# Molecular recognition of SecA by a minibinder

The target was bacterial preprotein translocase subunit SecA, possibly a single domain of it: MIGTVLKKVIGSKNERDLKKLQPLVACINDLEAEVNKLKDHQLQAKTPEFKERIERGEPLDEILPEAFAVVRETSRRVLGERHFDAQLIGGIVLHKGKIAEMKTGEGKTLASTLPAYINALK

The starting design was a 90-residue minibinder: MDRKEKEDEFVRKAAEEFEKNGKFKLKFVVRFEDSDDSSLIIFVYMKNGNPYFMALAVKGGKIVPLTEEEEKRAEKIFLVFRFLLEPDFR

A model of the two together, with the target as the first chain:
């Protein structure tokens, strides 16, 4: 049936697109050790640093791995909740639009902090 | 018009109002949908270089008070953003 075939193709495309994000997730994870060592004021100082880099013309996508690593560490300190890889992927996907739609569920609130922060830097 | 279409129109109108006034710059919108007829909508915006958040609960097409769960969700987002974005917090 045409509807069944179309549904299967769409699902496969989304899975392939998500796999392309793994290198970006790895980049975020590679930053964890150095971000974890920052004191609170050093972590907070990342925001004006990112804003200055954006003002000077650095593409937002080049800042994204550092920004997400900073948000994850902040969430760990402030909320006691560390983003999983799936939540980092969710944040990357959501970052591409002005409006994100999320089903209510475990971990979705945390994932939303990522794109909201990076879009607030612009 | 169904609930999602009404909410989409509401969000679009809110975004237009933010841009029209020039005092606020809408940066991001998050919509959490329950399996029921309710949504939590969080607007992230800037005013005078500072970040602000507005959370609205919508049920049956009407704005209603946030539930305890929705308040907790909004609070988590606020706390992370206050830590990183609010100059006086730093």
């Amino acid at each position: 049936m045409i509807g069944t075939v179309l549904k299967k193709v769409i699902g496969s495309k989304n899975e392939r697109d998500l796999k392309k994000l793994q290198p970006l997730v790895a980049c975020i994870n590679d930053l964890e050790a150095e971000v974890n060592k920052l004191k609170d004021h050093q972590l907070q100082a990342k925001t004006p640093e990112f804003k200055e880099r954006i003002e000077r013309g650095e593409p937002l996508d080049e800042i994204l791995p550092e920004a997400f690593a900073v948000v994850r560490e902040t969430s760990r300190r402030v909320l006691g909740e560390r983003h999983f890889d799936a939540q980092l992927i969710g944040g990357i996907v959501l970052h591409k639009g002005k409006i994100a739609e999320m089903k209510t569920g475990e971990g979705k609130t945390l994932a939303s902090t990522l794109p909201a922060y990076i879009n607030a830097l612009k | 018009m169904d609930r999602k279409e009404k909410e989409d129109e509401f969000v679009r109108k809110a975004a237009e109002e933010f841009e029209k006034n020039g005092k606020f710059k809408l940066k991001f919108v998050v919509r959490f949908e329950d399996s029921d007829d309710s949504s939590l909508i969080i607007f992230v915006y800037m005013k005078n270089g500072n970040p602000y958040f507005m959370a609205l609960a919508v049920k049956g097409g009407k704005i209603v008070p946030l539930t305890e769960e929705e308040e907790k969700r909004a609070e988590k987002i606020f706390l992370v953003f206050r830590f990183l974005l609010e100059p006086d917090f730093r």

The site combined a SecA strand with a neighboring helical surface. The binder's first strand made backbone hydrogen bonds to target Ala100, Met102 and Thr104, while its second helix lay against target side chains including Thr74, Leu79, Thr109 and Tyr117. All structures and binding outcomes described here came from computation, and none was measured.

Each candidate was made from, and compared with, the current lead, initially the starting design. Substitutions always refer to the binder.

## Candidate 1

E19W, K27G, M46Q and F83L were combined. Binder Lys27 had contacted target Ala120 and Lys122, and binder Phe83 had nestled among target Asp40, Leu43, Gln44, Thr74 and Val78; the other positions were peripheral. Predicted binding was greatly reduced. No reliable pose emerged, though losing the aromatic ring and placing flexible glycine in a strand were plausible costs.

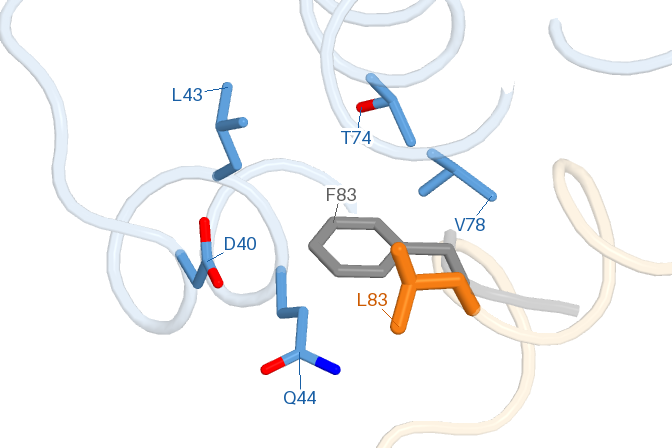
F83L is shown with the old side chain gray, the new one orange, and target Asp40, Leu43, Gln44, Thr74 and Val78 blue. Each close-up shows one of several predicted models, with close polar atoms joined by dashes; the text follows the consensus of the predictions, so the two can differ.

## Candidate 2

F28Y, E33K and L84I altered a strand residue resting on target Pro115 and Ala116, an acid near target Glu101, and a helix residue against target Val70, Val71 and Tyr117. The candidate scored below the current lead. Its placement was uncertain; any charge relief may have been outweighed by the added hydroxyl or isoleucine's different branching.

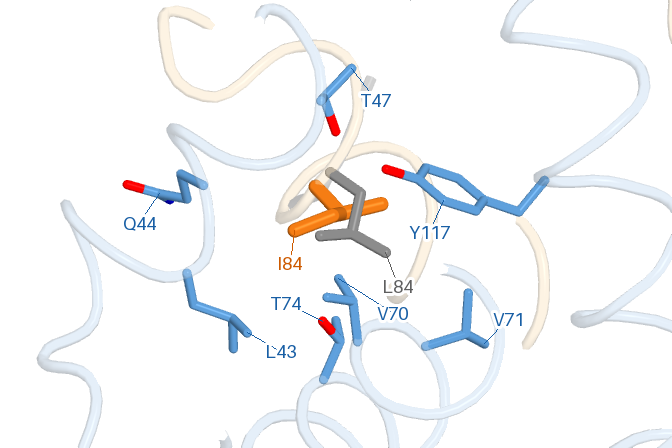
L84I is shown with target Val70, Val71, Thr74 and Tyr117.

## Candidate 3

K27Y, R31N and V44N changed the binder's strands. Its Lys27 had touched target Ala120, its Arg31 had paired with target Ala100 and Met102, and its Val44 had grazed target Ala116. Predicted binding was essentially unchanged, and the current lead stayed. In a shifted pose, binder Tyr27 still met target Ala120, but binder Asn31 lost the pairing. New contacts, including a hydrogen bond from binder Lys25 to target Lys122, perhaps compensated.

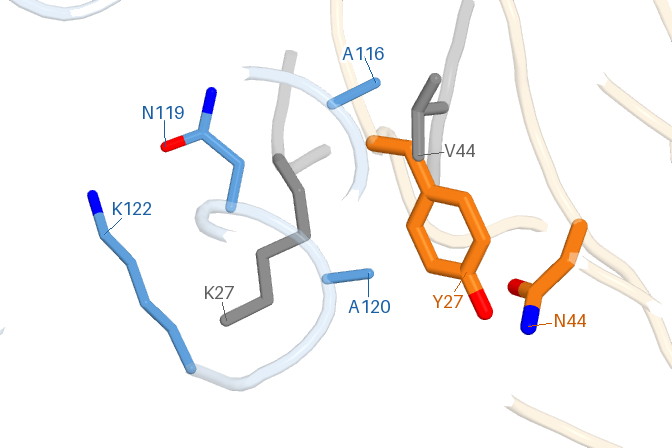
K27Y and V44N are shown with target Ala116, Asn119, Ala120 and Lys122.

## Candidate 4

K27A and V29T changed strand positions beside target Ala120 and Ile99, respectively. R73I replaced a hydrogen-bond partner of target Thr109, and F83Y extended the ring beside target Asp40. The set was disfavored by the calculation. Without a dependable pose, the loss could not be traced to any one substitution.

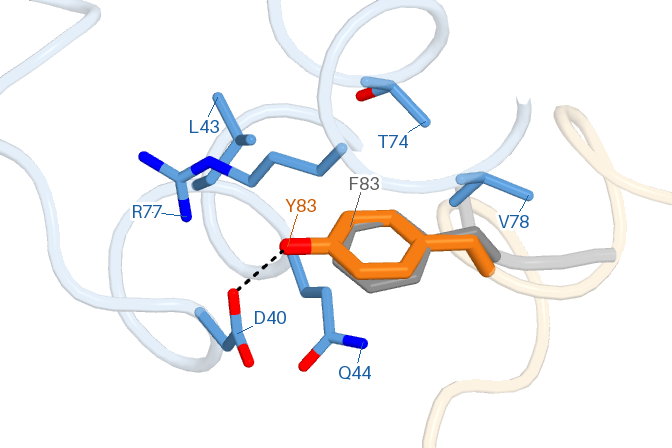
F83Y is shown with target Asp40, Gln44, Thr74 and Arg77.

## Candidate 5

V30N, E69V and F83L replaced a valine resting on target Ser112, a glutamate with no steady partner, and the ring between target Leu43 and Val78. They were predicted to destabilize the complex severely. The geometry was unresolved, but a polar amide at position 30 and a smaller side chain at 83 could both have weakened packing.

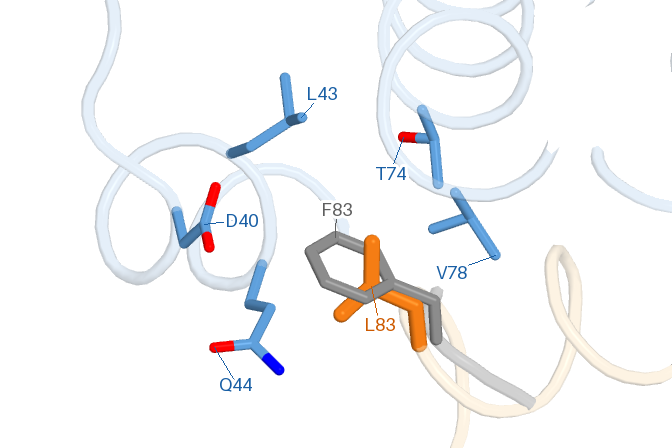
F83L is shown among target Asp40, Leu43, Gln44, Thr74 and Val78.

## Candidate 6

V30D changed the strand contact with target Ser112. In the second helix, V80T, F83H and L85V changed contacts with target Leu79, Leu43 and Tyr117, respectively. The combination was computed to be strongly unfavorable. No trustworthy arrangement resulted; burying a charge and other polar groups in place of hydrocarbon was a likely penalty.

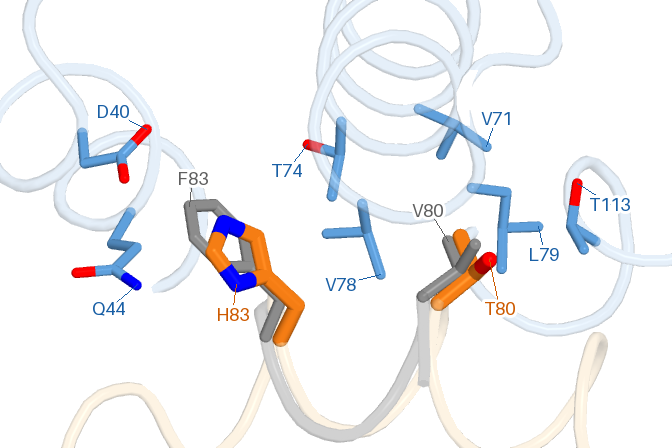
F83H and V80T are shown with target Asp40, Thr74, Val78 and Leu79.

## Candidate 7

F32W enlarged a strand residue lying against target Met102, Lys108 and Thr109. I77V trimmed a helix contact with target Thr109 and Thr113, and F81H changed one with target Ala116 and Tyr117. Predicted binding was reduced. The pose was indeterminate, leaving tryptophan's bulk and histidine's polarity as possible causes.

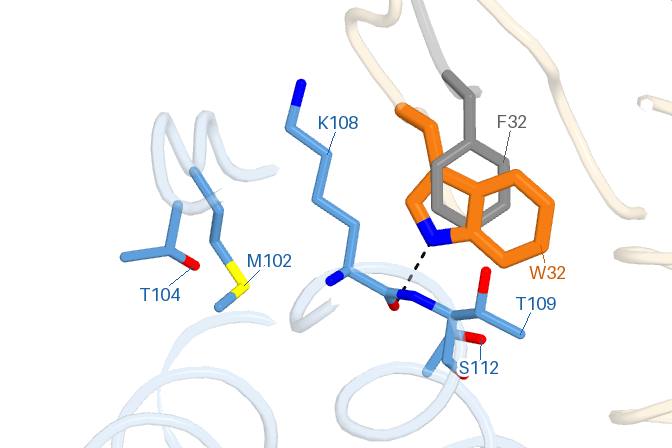
F32W is shown with target Met102, Lys108, Thr109 and Ser112.

## Candidate 8

K27P, E69R, R73Y and R90N came together. Binder Lys27, Arg73 and Arg90 had touched target Ala120, Thr109 and Gln44, respectively, while binder Glu69 had lacked a steady partner. The candidate scored below the current lead. Its Arg69 and Tyr73 formed hydrogen bonds to target Thr104 and Ser112, but its Pro27 disengaged, and its Phe28, Val30 and Phe32 each lost some packing. Proline may have distorted that strand.

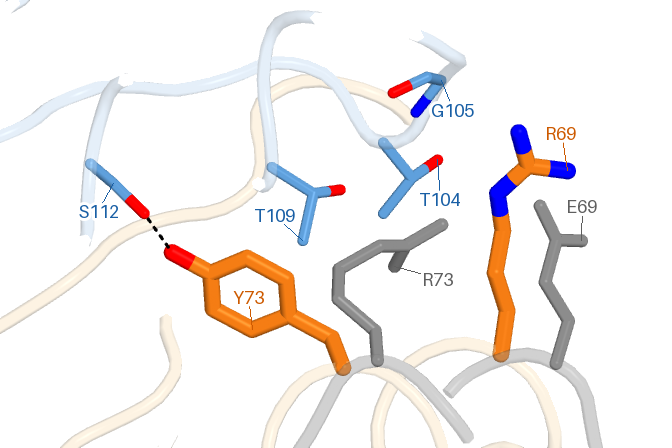
R73Y and E69R are shown with target Thr104, Gly105, Thr109 and Ser112.

## Candidate 9

K27E and E33A altered strand charges near target Ala120 and Glu101. V80K replaced a valine set against target Thr74, Ser75 and Leu79, and F81L a ring against target Ala116 and Tyr117. The set was heavily disfavored by the calculation. Although the binder could not be placed reliably, forcing lysine's charge into a packed position was a reasonable suspect.

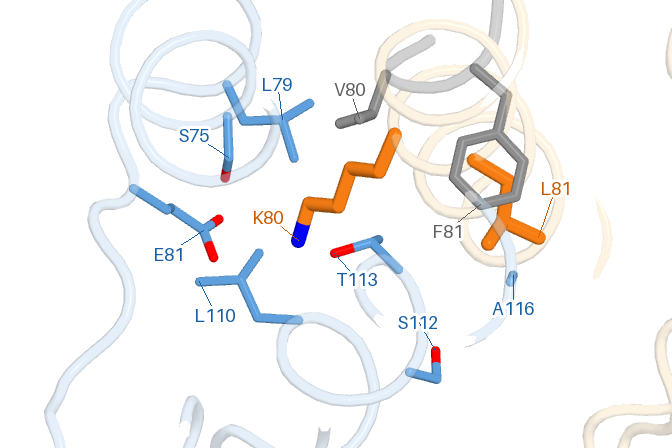
V80K and F81L are overlaid on the earlier design's pose, with target Ser75, Leu79, Thr113 and Ala116.

## Candidate 10

K4H replaced a loop lysine salt-bridged to target Glu101, while F32M, I77V and F81I reshaped side chains facing target Met102, Thr109 and Ala116, respectively. Predicted binding was about the same, and nothing was carried forward. The salt bridge vanished and binder Met32 and Val77 touched less of SecA, but binder Ile81 reached target Thr113 as well as Ala116 and Tyr117. Retaining nonpolar character probably made these exchanges tolerable.

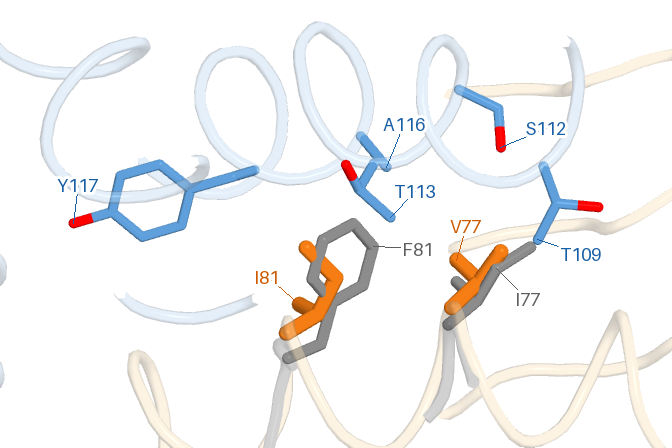
F81I and I77V are shown with target Thr109, Thr113, Ala116 and Tyr117.

## Candidate 11

E19T, away from the interface, accompanied F28L, V80A and F83K, at positions that had leaned on target Pro115, Leu79 and Leu43, respectively. The candidate scored far below the current lead. No convincing pose was found. Smaller side chains may have left gaps at 28 and 80, while lysine offered charge in place of a flat ring.

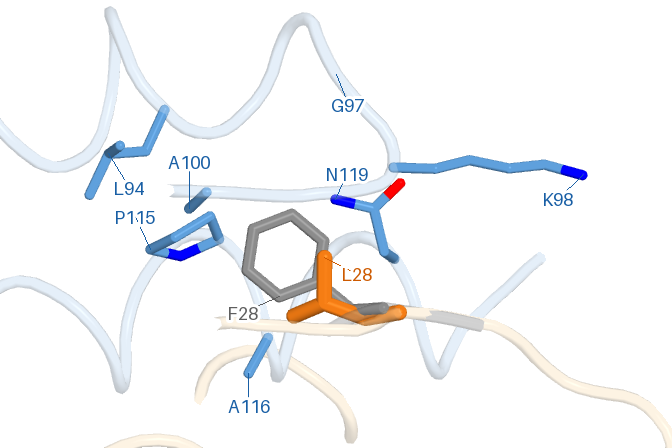
F28L is overlaid on the earlier design's pose, with target Lys98, Pro115, Ala116 and Asn119.

## Candidate 12

V29M and D34S altered a light contact with target Ile99 and a hydrogen bond to target Thr104. V80N and L84W changed helix residues that both touched target Thr74. Together they were predicted to destabilize the complex greatly. The new contacts were uncertain, but polarity at 80 and crowding at 84 could have unseated the helix.

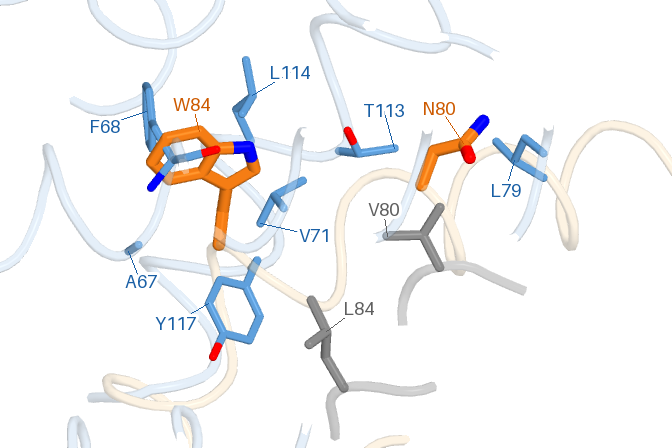
L84W and V80N are overlaid on the earlier design's pose, with target Val71, Leu79, Thr113 and Tyr117.

## Candidate 13

E7R changed a first-helix residue without a steady partner, and R31I a residue paired through its backbone with the target strand. F83Y and L85F enlarged side chains beside target Asp40 and Tyr117. Predicted binding was greatly improved, and this candidate became the current lead.

Binder Arg7 formed a salt bridge with target Glu101. Binder Ile31, well suited to a strand, kept the pairing and covered target Ile99 and Glu101. Binder Tyr83 preserved the ring's packing while hydrogen-bonding to target Asp40, and binder Phe85 reached target Thr47, Lys51 and Ala120. Any of these could have contributed; F83Y had also appeared in the disfavored candidate 4, so it did not guarantee a gain.

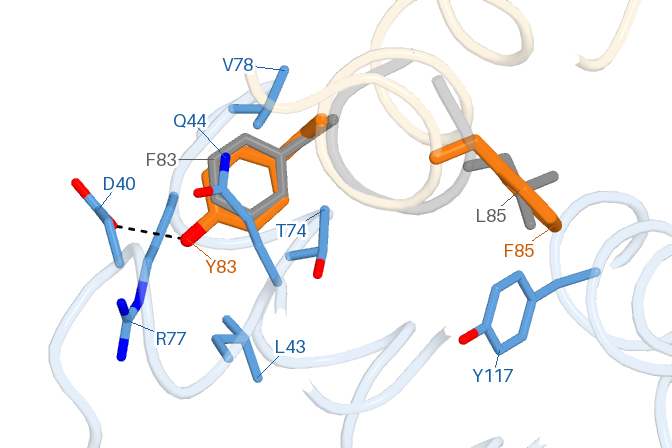
F83Y and L85F are shown with target Asp40, Leu43, Gln44 and Tyr117.

## Candidate 14

The substitutions were V29I, E70Q and F81L. In the current lead, binder Val29 paired with target Lys98 and Ala100 and touched target Ile99. Binder Glu70 had no steady contact, and binder Phe81 met target Ala116 and Tyr117. The set was computed to be favorable and was carried forward. The new residues had the same partners, while binder Val80 gained contact with target Thr113. A subtly closer fit was possible, but the contacts explained little.

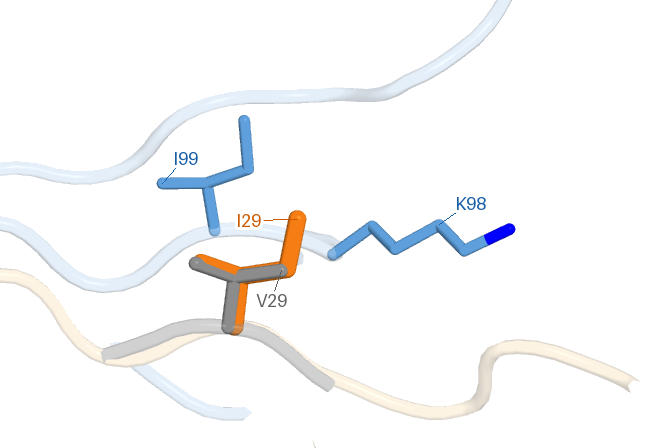
V29I is shown beside target Lys98 and Ile99.

## Candidate 15

K4H and E33V removed, respectively, a salt bridge and a like-charge encounter with target Glu101. E71K lay outside the interface, and F85L shrank the residue spanning target Thr47, Lys51, Tyr117, Ala120 and Leu121. The candidate was favored by the calculation and became the current lead.

Binder Val33 retained the backbone hydrogen bonds and rested against target Glu101 and Met102. Binder Asp8 gained a salt bridge to target Lys8, although binder Arg7 also approached that positive charge. Relief of the repulsion between acids plausibly helped outweigh the contacts lost at binder His4 and Leu85.

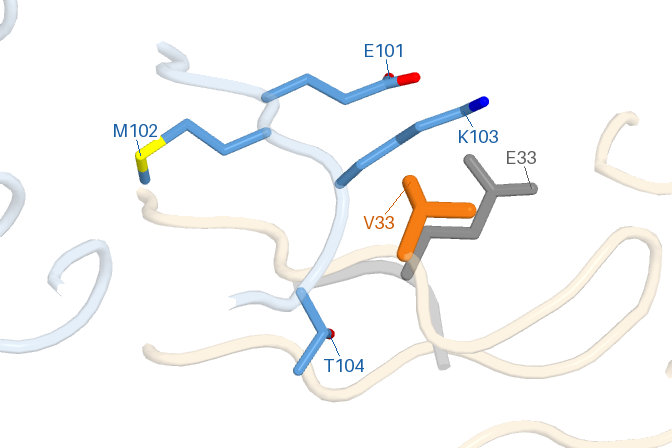
E33V is shown with target Glu101, Met102, Lys103 and Thr104.

## Candidate 16

L26V changed a strand residue whose backbone bonded to target Lys98. L79R changed a helix residue touching SecA's own Leu79, and L85F one touching target Tyr117 and Ala120. The candidate scored below the current lead and was dropped. Binder Phe85 regained its wider contacts and binder Arg79 bonded to the backbone of target Val78, but binder Val26 disengaged and binder Val33 lost packing against target Met102. Losses along the strand may have outweighed gains along the helix.

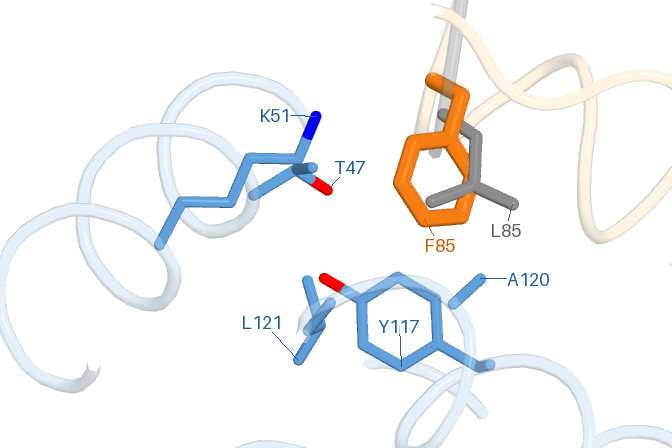
L85F is shown with target Thr47, Lys51, Tyr117, Ala120 and Leu121.

## The resulting design

Candidate 15 was the best overall, with predicted binding far above the start. It carried K4H, E7R, V29I, R31I, E33V, E70Q, E71K, F81L and F83Y, position 85 having returned to leucine.

Its sequence was: MDRHEKRDEFVRKAAEEFEKNGKFKLKFIVIFVDSDDSSLIIFVYMKNGNPYFMALAVKGGKIVPLTEEQKKRAEKIFLVLRYLLEPDFR

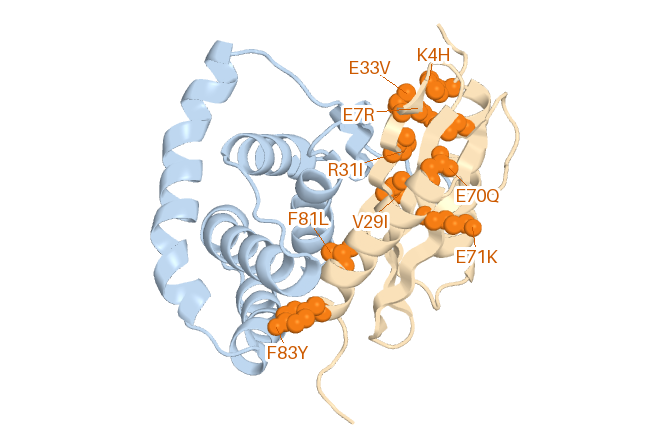
The whole final complex is shown with the target pale blue, the binder pale orange, and side chains differing from the start as orange spheres.

## What SecA asked of a binder

Because substitutions came in groups, individual preferences remained inferences. The predictions favored a binder strand paired along target residues 98 to 104, with β-branched nonpolar side chains at binder positions 29, 30, 31 and 33. Binder Phe28 and Phe32 packed alongside, and methionine was tolerated at 32. Near target Glu101, a positive partner such as binder Arg7 and a neutral residue at 33 appeared preferable.

On the binder's second helix, the predictions favored Val80, Leu84 and an aromatic ring at 83, where tyrosine could also bond to target Asp40. Binder positions 77, 81 and 85 accepted more than one nonpolar shape, and broader contact did not always accompany better predicted binding.

The changes to avoid were polar residues at binder position 30, polar or smaller ones at 80, and leucine, histidine or lysine at 83. Every large predicted loss included at least one of them.